# Designing a minibinder against GrpE

The target was the nucleotide exchange factor GrpE from Xanthomonadaceae.

Target sequence: MTQPPAAVTPAVVDLAVDAWKLARLFERVVARLDAGEQGRYVNQARFLLRRIDATLEAAGARLVSIEGQVFEPGQAATPLNLADFDADTPLVVAQMLEPIVMGREGVLRMGTMLLQPRPQGASP

Starting binder sequence: MEEEVVEKFLIDLVAVLQGDGGSMYEVFKEIDKLTKKELKVFVKGFMKVFNVIFALLEEVRDRRRRRRRRRRRRRRRR

Here is the predicted structure of the unmutated complex.
């Protein structure tokens, strides 16, 4: 339920986050299809992600992915596999599982993510 | 059969989205195990899901547009 009209509601955030998860899952699937077949589907997830952005923008919110960034403990996403690595291993965000939800005044919802060792030659 | 494997995966996905157990981490691990043939079955069925999601997002946008017009009528210029 959208209440009050000027602010994003939990229900709209839940829908947007679920839609984002489904779009990201679909992208992962499409990437594994034969190259000729990928073209049929590649734009569908992109269109969905754009629609989510437009819906949330009107409510003053946005979904953020930090996939590919160097891992830092102060990021607004919880790593699920941090314990798998030695404390001094340089890490990057391998995959966002749930997006960060940003409002006008800061983080509305923490994301979740998986980490991996920094690939050799990765951009700083 | 490919349809049966995809059906099982879809049941697990729905359970995760409803909060009935599991996580997206496990969903992604399961999807990585599917064969290319199974993935082709999945994408065809999943297009219906996209249509439902688009309809829901349009409903949200329409409701917010109506509320913005009512708020503008009550507010002074800005």
């Amino acid at each position: 339920m959208t209440q009050p009209p000027a602010a994003v509601t939990p229900a709209v955030v839940d829908l947007a986050v679920d839609a984002w998860k489904l779009a990201r899952l679909f992208e992962r699937v499409v990437a594994r299809l034969d190259a000729g077949e990928q073209g049929r589907y590649v734009n569908q997830a992109r269109f969905l992600l754009r629609r989510i952005d437009a819906t949330l923008e009107a409510a003053g919110a946005r979904l953020v992915s930090i996939e590919g960034q160097v891992f830092e403990p102060g990021q607004a996403a919880t790593p699920l596999n941090l314990a798998d690595f030695d404390a001094d291993t340089p890490l990057v965000v391998a995959q966002m599982l749930e997006p960060i939800v940003m409002g006008r005044e800061g983080v509305l919802r923490m994301g979740t993510m998986l980490l991996q060792p920094r690939p050799q030659g990765a951009s700083p | 059969m490919e349809e049966e494997v995809v059906e099982k995966f879809l049941i697990d996905l729905v359970a995760v989205l409803q909060g009935d157990g599991g996580s997206m981490y496990e969903v992604f691990k399961e999807i990585d195990k599917l064969t290319k043939k199974e993935l082709k079955v999945f994408v065809k069925g999943f297009m219906k899901v996209f249509n439902v999601i688009f309809a829901l997002l349009e409903e949200v946008r329409d409701r917010r547009r109506r509320r913005r017009r009512r708020r503008r009528r009550r507010r002074r210029r800005r």

All structures and effects on binding were computed rather than measured, with each outcome resting on how a predicted interface was rated.

## Where binder helices 2 and 3 meet the target

The first step made the replacements M24Y and K40Y in the starting binder, the initial parent. Binder Met24 lay against target Lys21, and binder Lys40 formed salt bridges with target Asp34 and Glu37. The calculation strongly disfavored the pair, so the parent stayed. Tyr24 hydrogen-bonded to the target's Lys21 backbone and Tyr40 to its Glu37, but the salt bridges were gone. A neutral ring was probably a poor substitute for a positive charge beside this acidic patch.

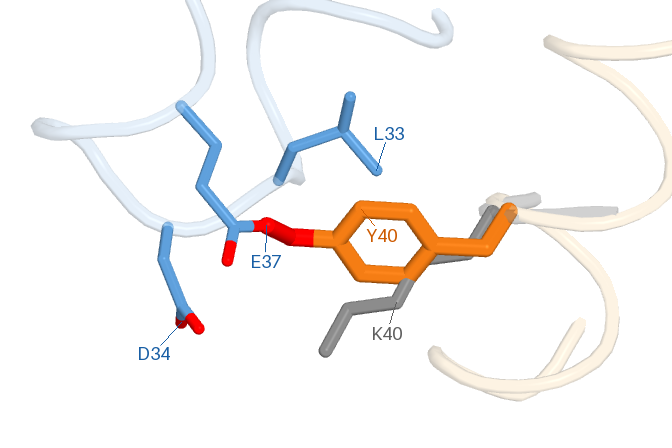
K40Y is shown with the old side chain in gray, the new one in orange, and target Leu33, Asp34 and Glu37 in blue. In every panel, a dashed line is a polar contact in that particular model; the text counts only contacts that most of the models share.

Step 2 combined I31L and R66G. Binder Ile31 touched target Leu25 and Val29 and made a backbone hydrogen bond with Arg32, while binder Arg66 had no lasting partner. This version was favored and became the parent. Leu31 kept those contacts and added target Arg28, whereas Gly66 stayed free. Leucine may have fitted the surface better, although some neighboring contacts were lost and neither replacement was tested alone.

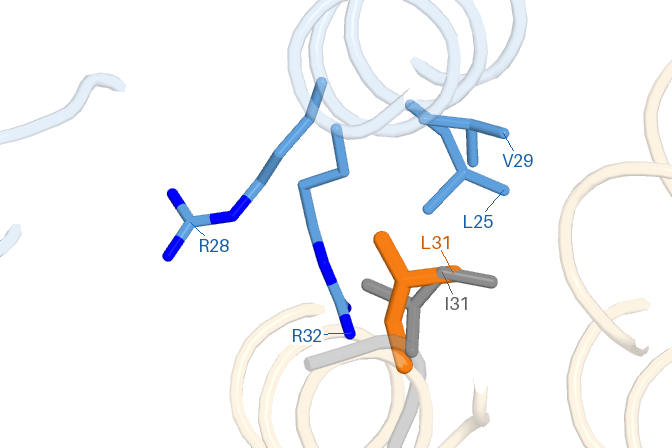
I31L is shown beside target Leu25, Arg28, Val29 and Arg32.

Next came G22R and K40R. Binder Gly22 made no regular contact, and binder Lys40 still paired with target Asp34 and Glu37. The calculation favored the change, and both replacements were carried forward. Arg40 preserved the salt bridges, Arg22 grazed target Leu80, and binder Val16 gained contacts with target Lys21 and Leu25. Set beside the tyrosine result, this suggested that position 40 benefited from a positive charge.

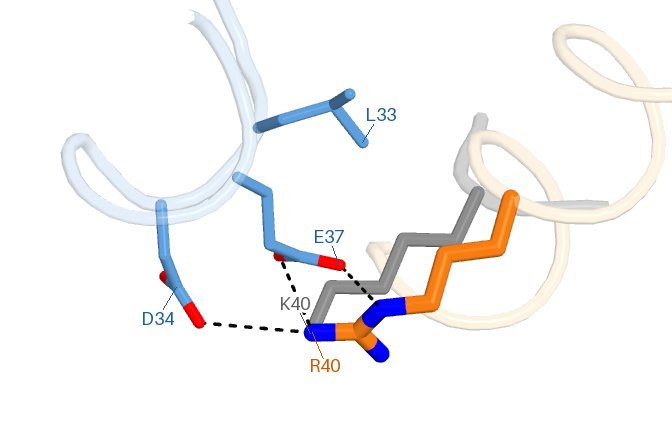
K40R appears with target Leu33, Asp34 and Glu37.

Step 4 introduced F28L and V43L. Binder Phe28 spread across target Arg24, Leu25, Arg28, Gln95 and Leu97, and binder Val43 met target Leu33 and Tyr41. The pair was disfavored and dropped. Leu28 retained only target Leu25 and Arg28, while Leu43 added target Phe26 and Val29. Either the smaller footprint at 28 or the extra bulk at 43 could have been responsible.

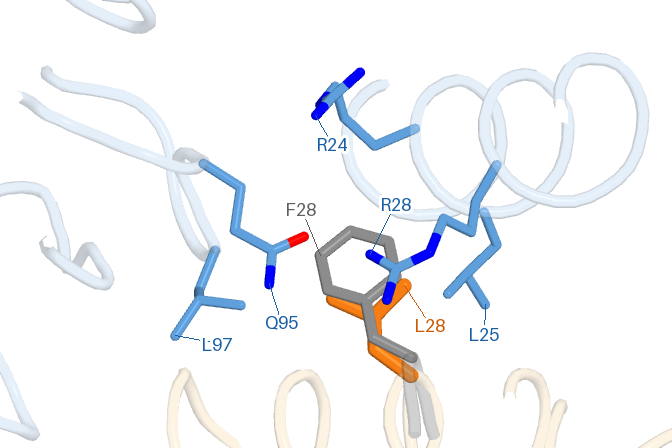
F28L is drawn among target Arg24, Leu25, Arg28, Gln95 and Leu97.

L31K and I53M followed. The binder's Leu31 rested on target Leu25 and Val29, and its Ile53 on target Ala19 and Leu22. The calculation disfavored this step by a wide margin. Lys31 kept the backbone hydrogen bond but lost target Leu25, while Met53 extended to target Leu15 and Asp18. Placing a charge on a nonpolar patch was a likely cost, though the methionine may have contributed.

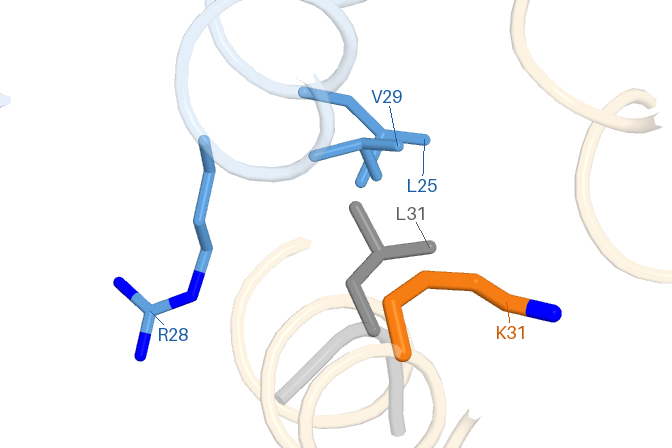
L31K is shown against target Leu25, Arg28 and Val29.

## Binder helix 1 and the far half of helix 3

Step 6 tried F50Q and L56F. Binder Phe50 sat among target Leu22, Ala23, Phe26 and Leu48, and binder Leu56 touched target Leu15. The result was heavily disfavored. Gln50 reached only target Leu48, whereas Phe56 kept the same partner as before. The likeliest explanation was that a polar amide could not cover the hydrophobic surface as the ring had.

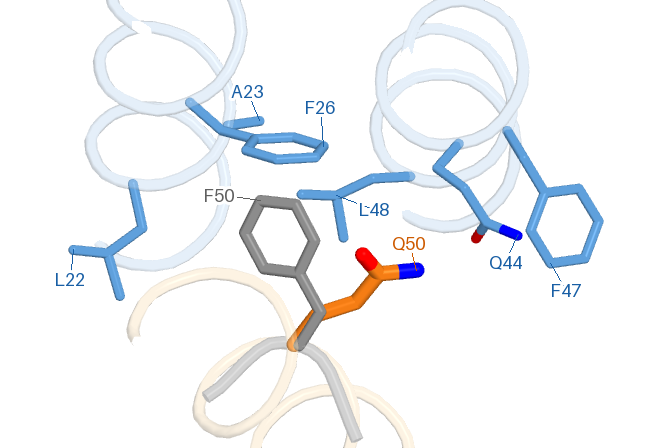
F50Q appears with target residues including Leu22, Ala23, Phe26 and Leu48.

Step 7 brought together M1H, L17M, D20G and F28L. In the binder, Met1 had no stable contact, Leu17 touched target Asp18 and Leu22, Asp20 brushed target Glu98, and Phe28 covered the patch around target Leu25 and Arg28. Favored by the calculation, this set became the new parent. His1 stayed free, Met17 kept only target Asp18, and Leu28 again covered less than the ring. These contacts did not explain the gain, though Gly20 may have eased repulsion from target Glu98 or helped the loop turn. Since F28L was tolerated here, suspicion for step 4 shifted toward V43L.

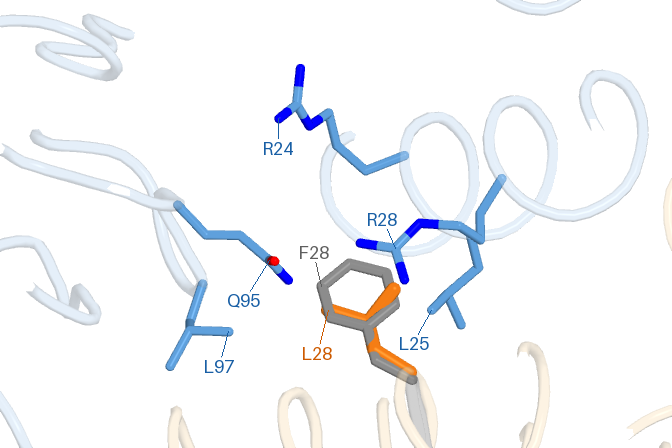
F28L is shown with target Arg24, Leu25, Arg28, Gln95 and Leu97.

The next replacements were V60A and R65N. Binder Val60 leaned on target Val12 and Thr55, while binder Arg65 had no consistent partner. The calculation strongly disfavored them. Ala60 lost target Val12 and only skimmed Thr55, and Asn65 made faint contact with target Ala58. Alanine was probably too short to hold this end of the helix against the target.

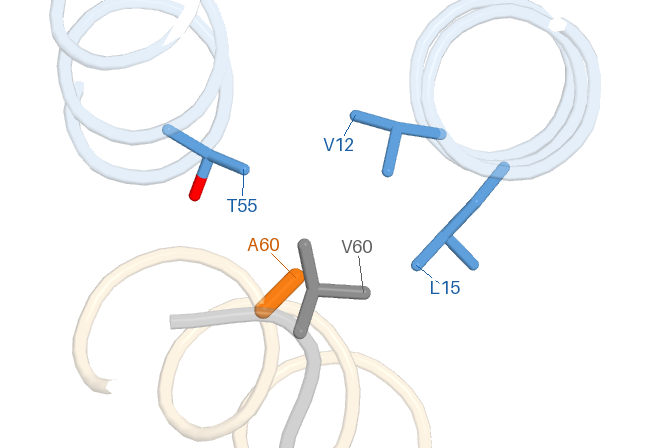
V60A is drawn beside target Val12, Leu15 and Thr55.

## The middle of binder helix 3 and the target's strands

Step 9 paired Y25H with V43L. Binder Tyr25 lay on Leu97 and Leu114 in the target's strands, and binder Val43 on target Leu33 and Tyr41. This combination was sharply disfavored. His25 lost target Leu97. Leu43 again added target Phe26 and Val29, but binder Met47 parted from target Tyr41. The smaller, more polar ring may have suited the leucines poorly, and Leu43 may have crowded its neighbor.

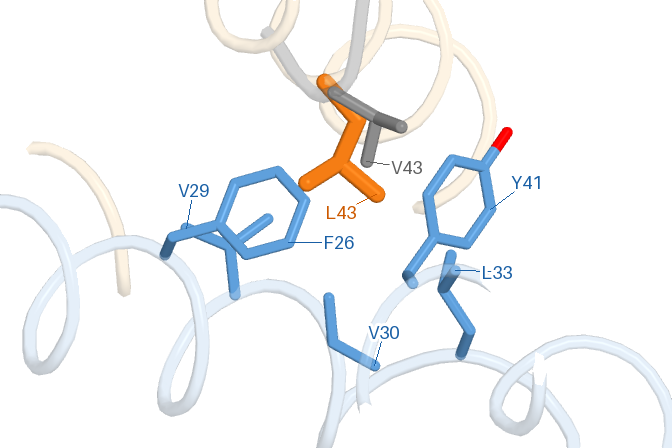
V43L appears among target Phe26, Val29, Val30, Leu33 and Tyr41.

Step 10 made V43L, F46A, L56A and R64A. Binder Val43 touched target Leu33 and Tyr41, Phe46 covered target Leu22, Leu25 and Phe26, Leu56 met target Leu15, and Arg64 grazed target Ala6. The calculation heavily disfavored the set. Although Leu43 broadened its reach, Ala46 and Ala56 scarcely met the target, and Ala64 had no lasting contact. Stripping large hydrophobic side chains from the helix plausibly left gaps in the interface.

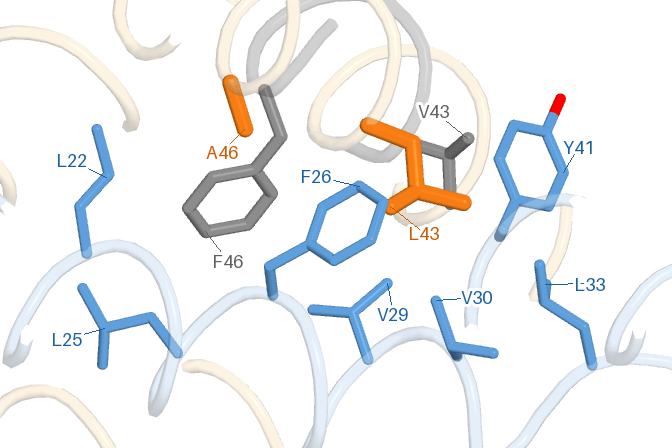
V43L and F46A are shown with target residues including Leu22, Leu25, Phe26 and Tyr41.

V43L was then combined with F50M. The parent's Val43 lay by target Leu33 and Tyr41, and its Phe50 by target Leu22, Phe26 and Leu48. This variant was disfavored. Met50 exchanged target Leu22 for Gln44, and Leu43 made its usual gains while binder Met47 again lost target Tyr41. Leu43 had added contacts in every variant containing it, yet none was favored, suggesting that a longer reach did not mean a better fit.

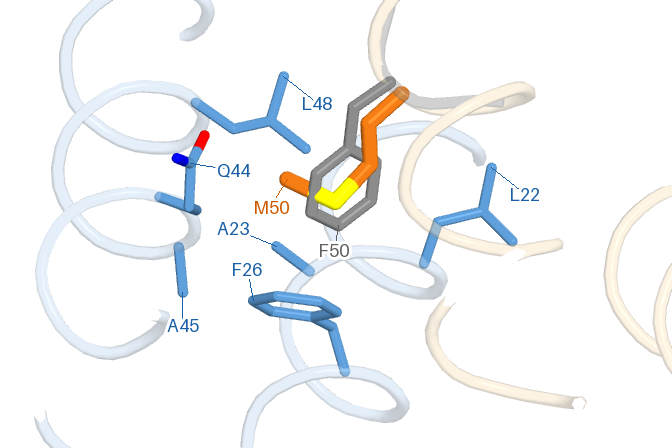
F50M is drawn with target residues including Leu22, Phe26, Gln44 and Leu48.

Step 12 joined Y25H and F50M, replacing the binder rings that touched target Leu97 and Leu114 and target Leu22, Phe26 and Leu48, respectively. The calculation disfavored it strongly. His25 hardly reached target Leu114, Met50 held only target Leu48, and binder Val16 lost its hold on target Lys21 and Leu25. Methionine is hydrophobic, but its flexible chain probably lacked the broad, flat surface that suited position 50.

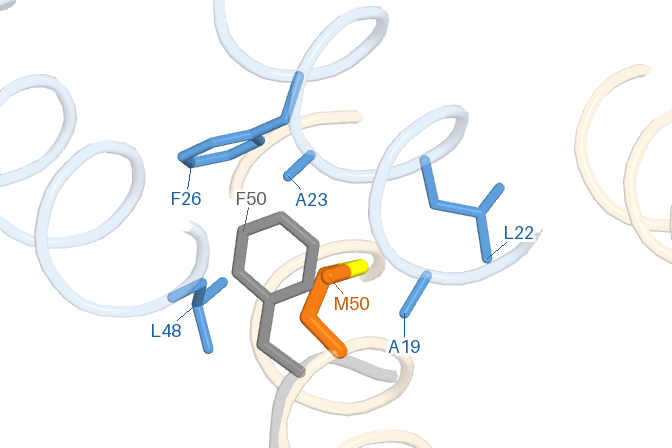
F50M appears beside target Ala19, Leu22, Ala23, Phe26 and Leu48.

In step 13 the replacements were F46A and M47Q. Binder Phe46 covered target Leu22, Leu25 and Phe26, while binder Met47 met target Phe26, Tyr41 and Gln44. The pair was disfavored by a large margin. Gln47 kept the methionine's partners and added a hydrogen bond to target Gln44, but Ala46 retained only target Phe26. The new polar bond apparently could not make up for the lost hydrophobic packing.

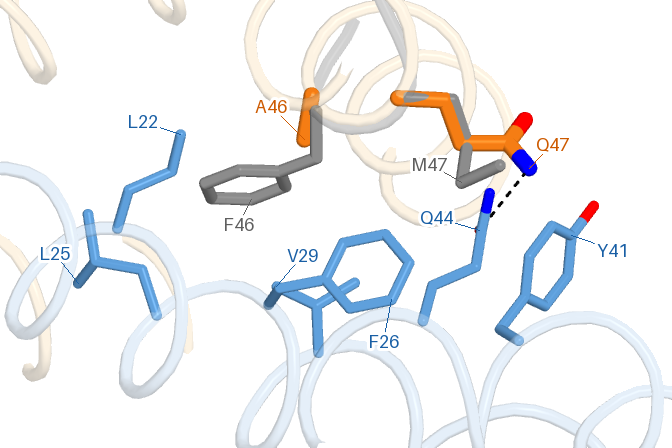
M47Q and F46A are shown with target Leu22, Leu25, Phe26, Val29, Tyr41 and Gln44.

## The polar rim and the adjoining core

Step 14 tested G21V, Y25F, D32E and L39Y. Binder Gly21 made a backbone hydrogen bond with target Glu98, and Tyr25 touched target Leu97 and Leu114. Binder Asp32 engaged target Arg28 and Arg32, and Leu39 lay on target Val29 and Arg32. The calculation strongly disfavored this set. The binder could not be placed reliably, so no new contacts could be read. Added bulk at 21 or 39 might have interfered, but the cause remained unknown.

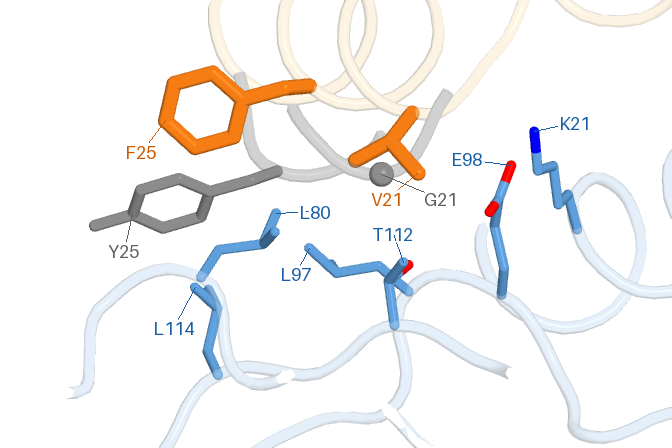
G21V and Y25F are drawn with target residues including Lys21, Leu97, Glu98 and Leu114.

G21Y, D32Q, K36E and F54Y came next. Binder Gly21 bonded to target Glu98, binder Asp32 and Lys36 formed salt bridges with target Arg28 and Asp34, respectively, and binder Phe54 touched target Phe47, Leu48 and Arg51. The variant was heavily disfavored. Tyr54 kept the ring's partners, but Tyr21 lost the hydrogen bond, Gln32 lost its salt bridge, and Glu36 sat near target Asp34 and Glu37. Lost attraction and new repulsion between like charges offered a plausible explanation.

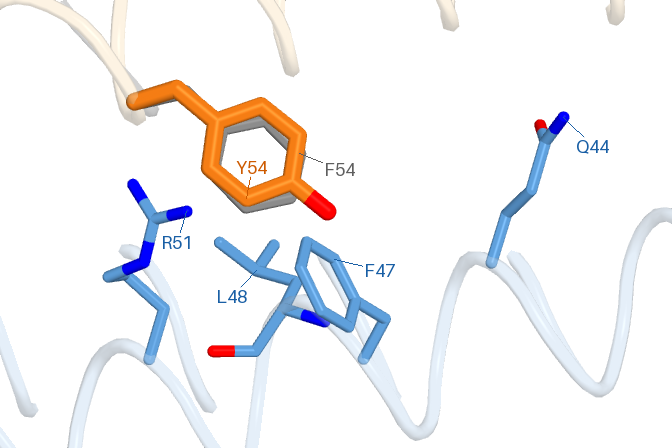
F54Y appears beside target Gln44, Phe47, Leu48 and Arg51.

Step 16 made M17I and R64G. Binder Met17 touched target Asp18, and binder Arg64 lightly brushed target Ala6. The calculation sharply disfavored the change. Ile17 instead engaged target Lys21 and Leu22, while binder Val16 and Leu13 lost those respective partners. Gly64 remained marginal. Branching close to the backbone at 17 may have shifted helix 1, or the glycine may have destabilized helix 3.

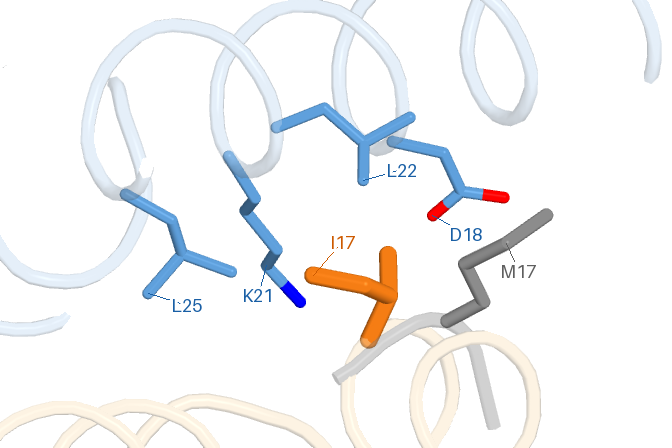
M17I is shown with target Asp18, Lys21, Leu22 and Leu25.

Step 17 combined L39F and F50E. Binder Leu39 rested on target Val29 and Arg32, and binder Phe50 on target Leu22, Phe26 and Leu48. These replacements were strongly disfavored. Phe39 kept the same partners, Glu50 traded target Leu22 for Gln44, and binder Leu34 lost its backbone hydrogen bond with target Arg32. Burying a carboxylate among hydrophobic residues was probably costly, and the larger ring at 39 may have disturbed the nearby loop.

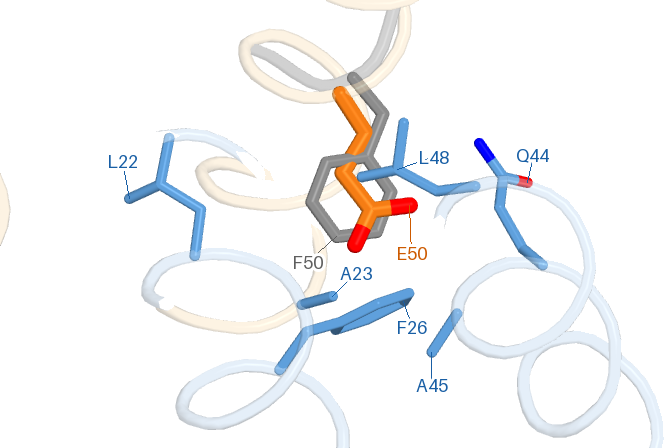
F50E is drawn among target residues including Leu22, Phe26, Gln44 and Leu48.

## The interface as a whole

The best design was the parent produced in step 7, which the calculation strongly favored over the start and modelled with a confident interface. It carried M1H, L17M, D20G, G22R, F28L, I31L, K40R and R66G.

Final binder sequence: HEEEVVEKFLIDLVAVMQGGGRSMYEVLKELDKLTKKELRVFVKGFMKVFNVIFALLEEVRDRRRGRRRRRRRRRRRR

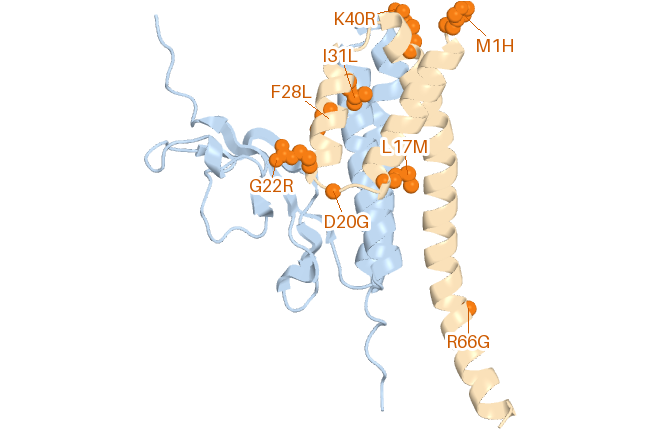
The final complex is shown with the target in pale blue, the binder in pale orange, and side chains that differ from the start as orange spheres.

Because replacements always came in groups, the preferences at single positions were inferences. The predictions favored a continuous hydrophobic face on binder helix 3, with Phe46 and Phe50 covering the region around target Leu22, Phe26 and Leu48, a compact valine at 43, and Val60 reaching target Val12 and Thr55. On binder helix 2, they favored Gly21 beside target Glu98, Tyr25 on target Leu97 and Leu114, and a nonpolar Leu31 against target Leu25 and Val29, with leucine sufficient at 28.

At the rim, the predictions favored complementary charges: binder Asp32 opposite target Arg28, and binder Lys36 and Arg40 opposite target Asp34 and Glu37. The changes to avoid, for predicted binding, were shrinking the hydrophobic anchors at 46, 50 and 60, putting polar or charged groups at 31 or 50, adding bulk at 21, 39 or 43, and neutralizing or reversing the rim charges.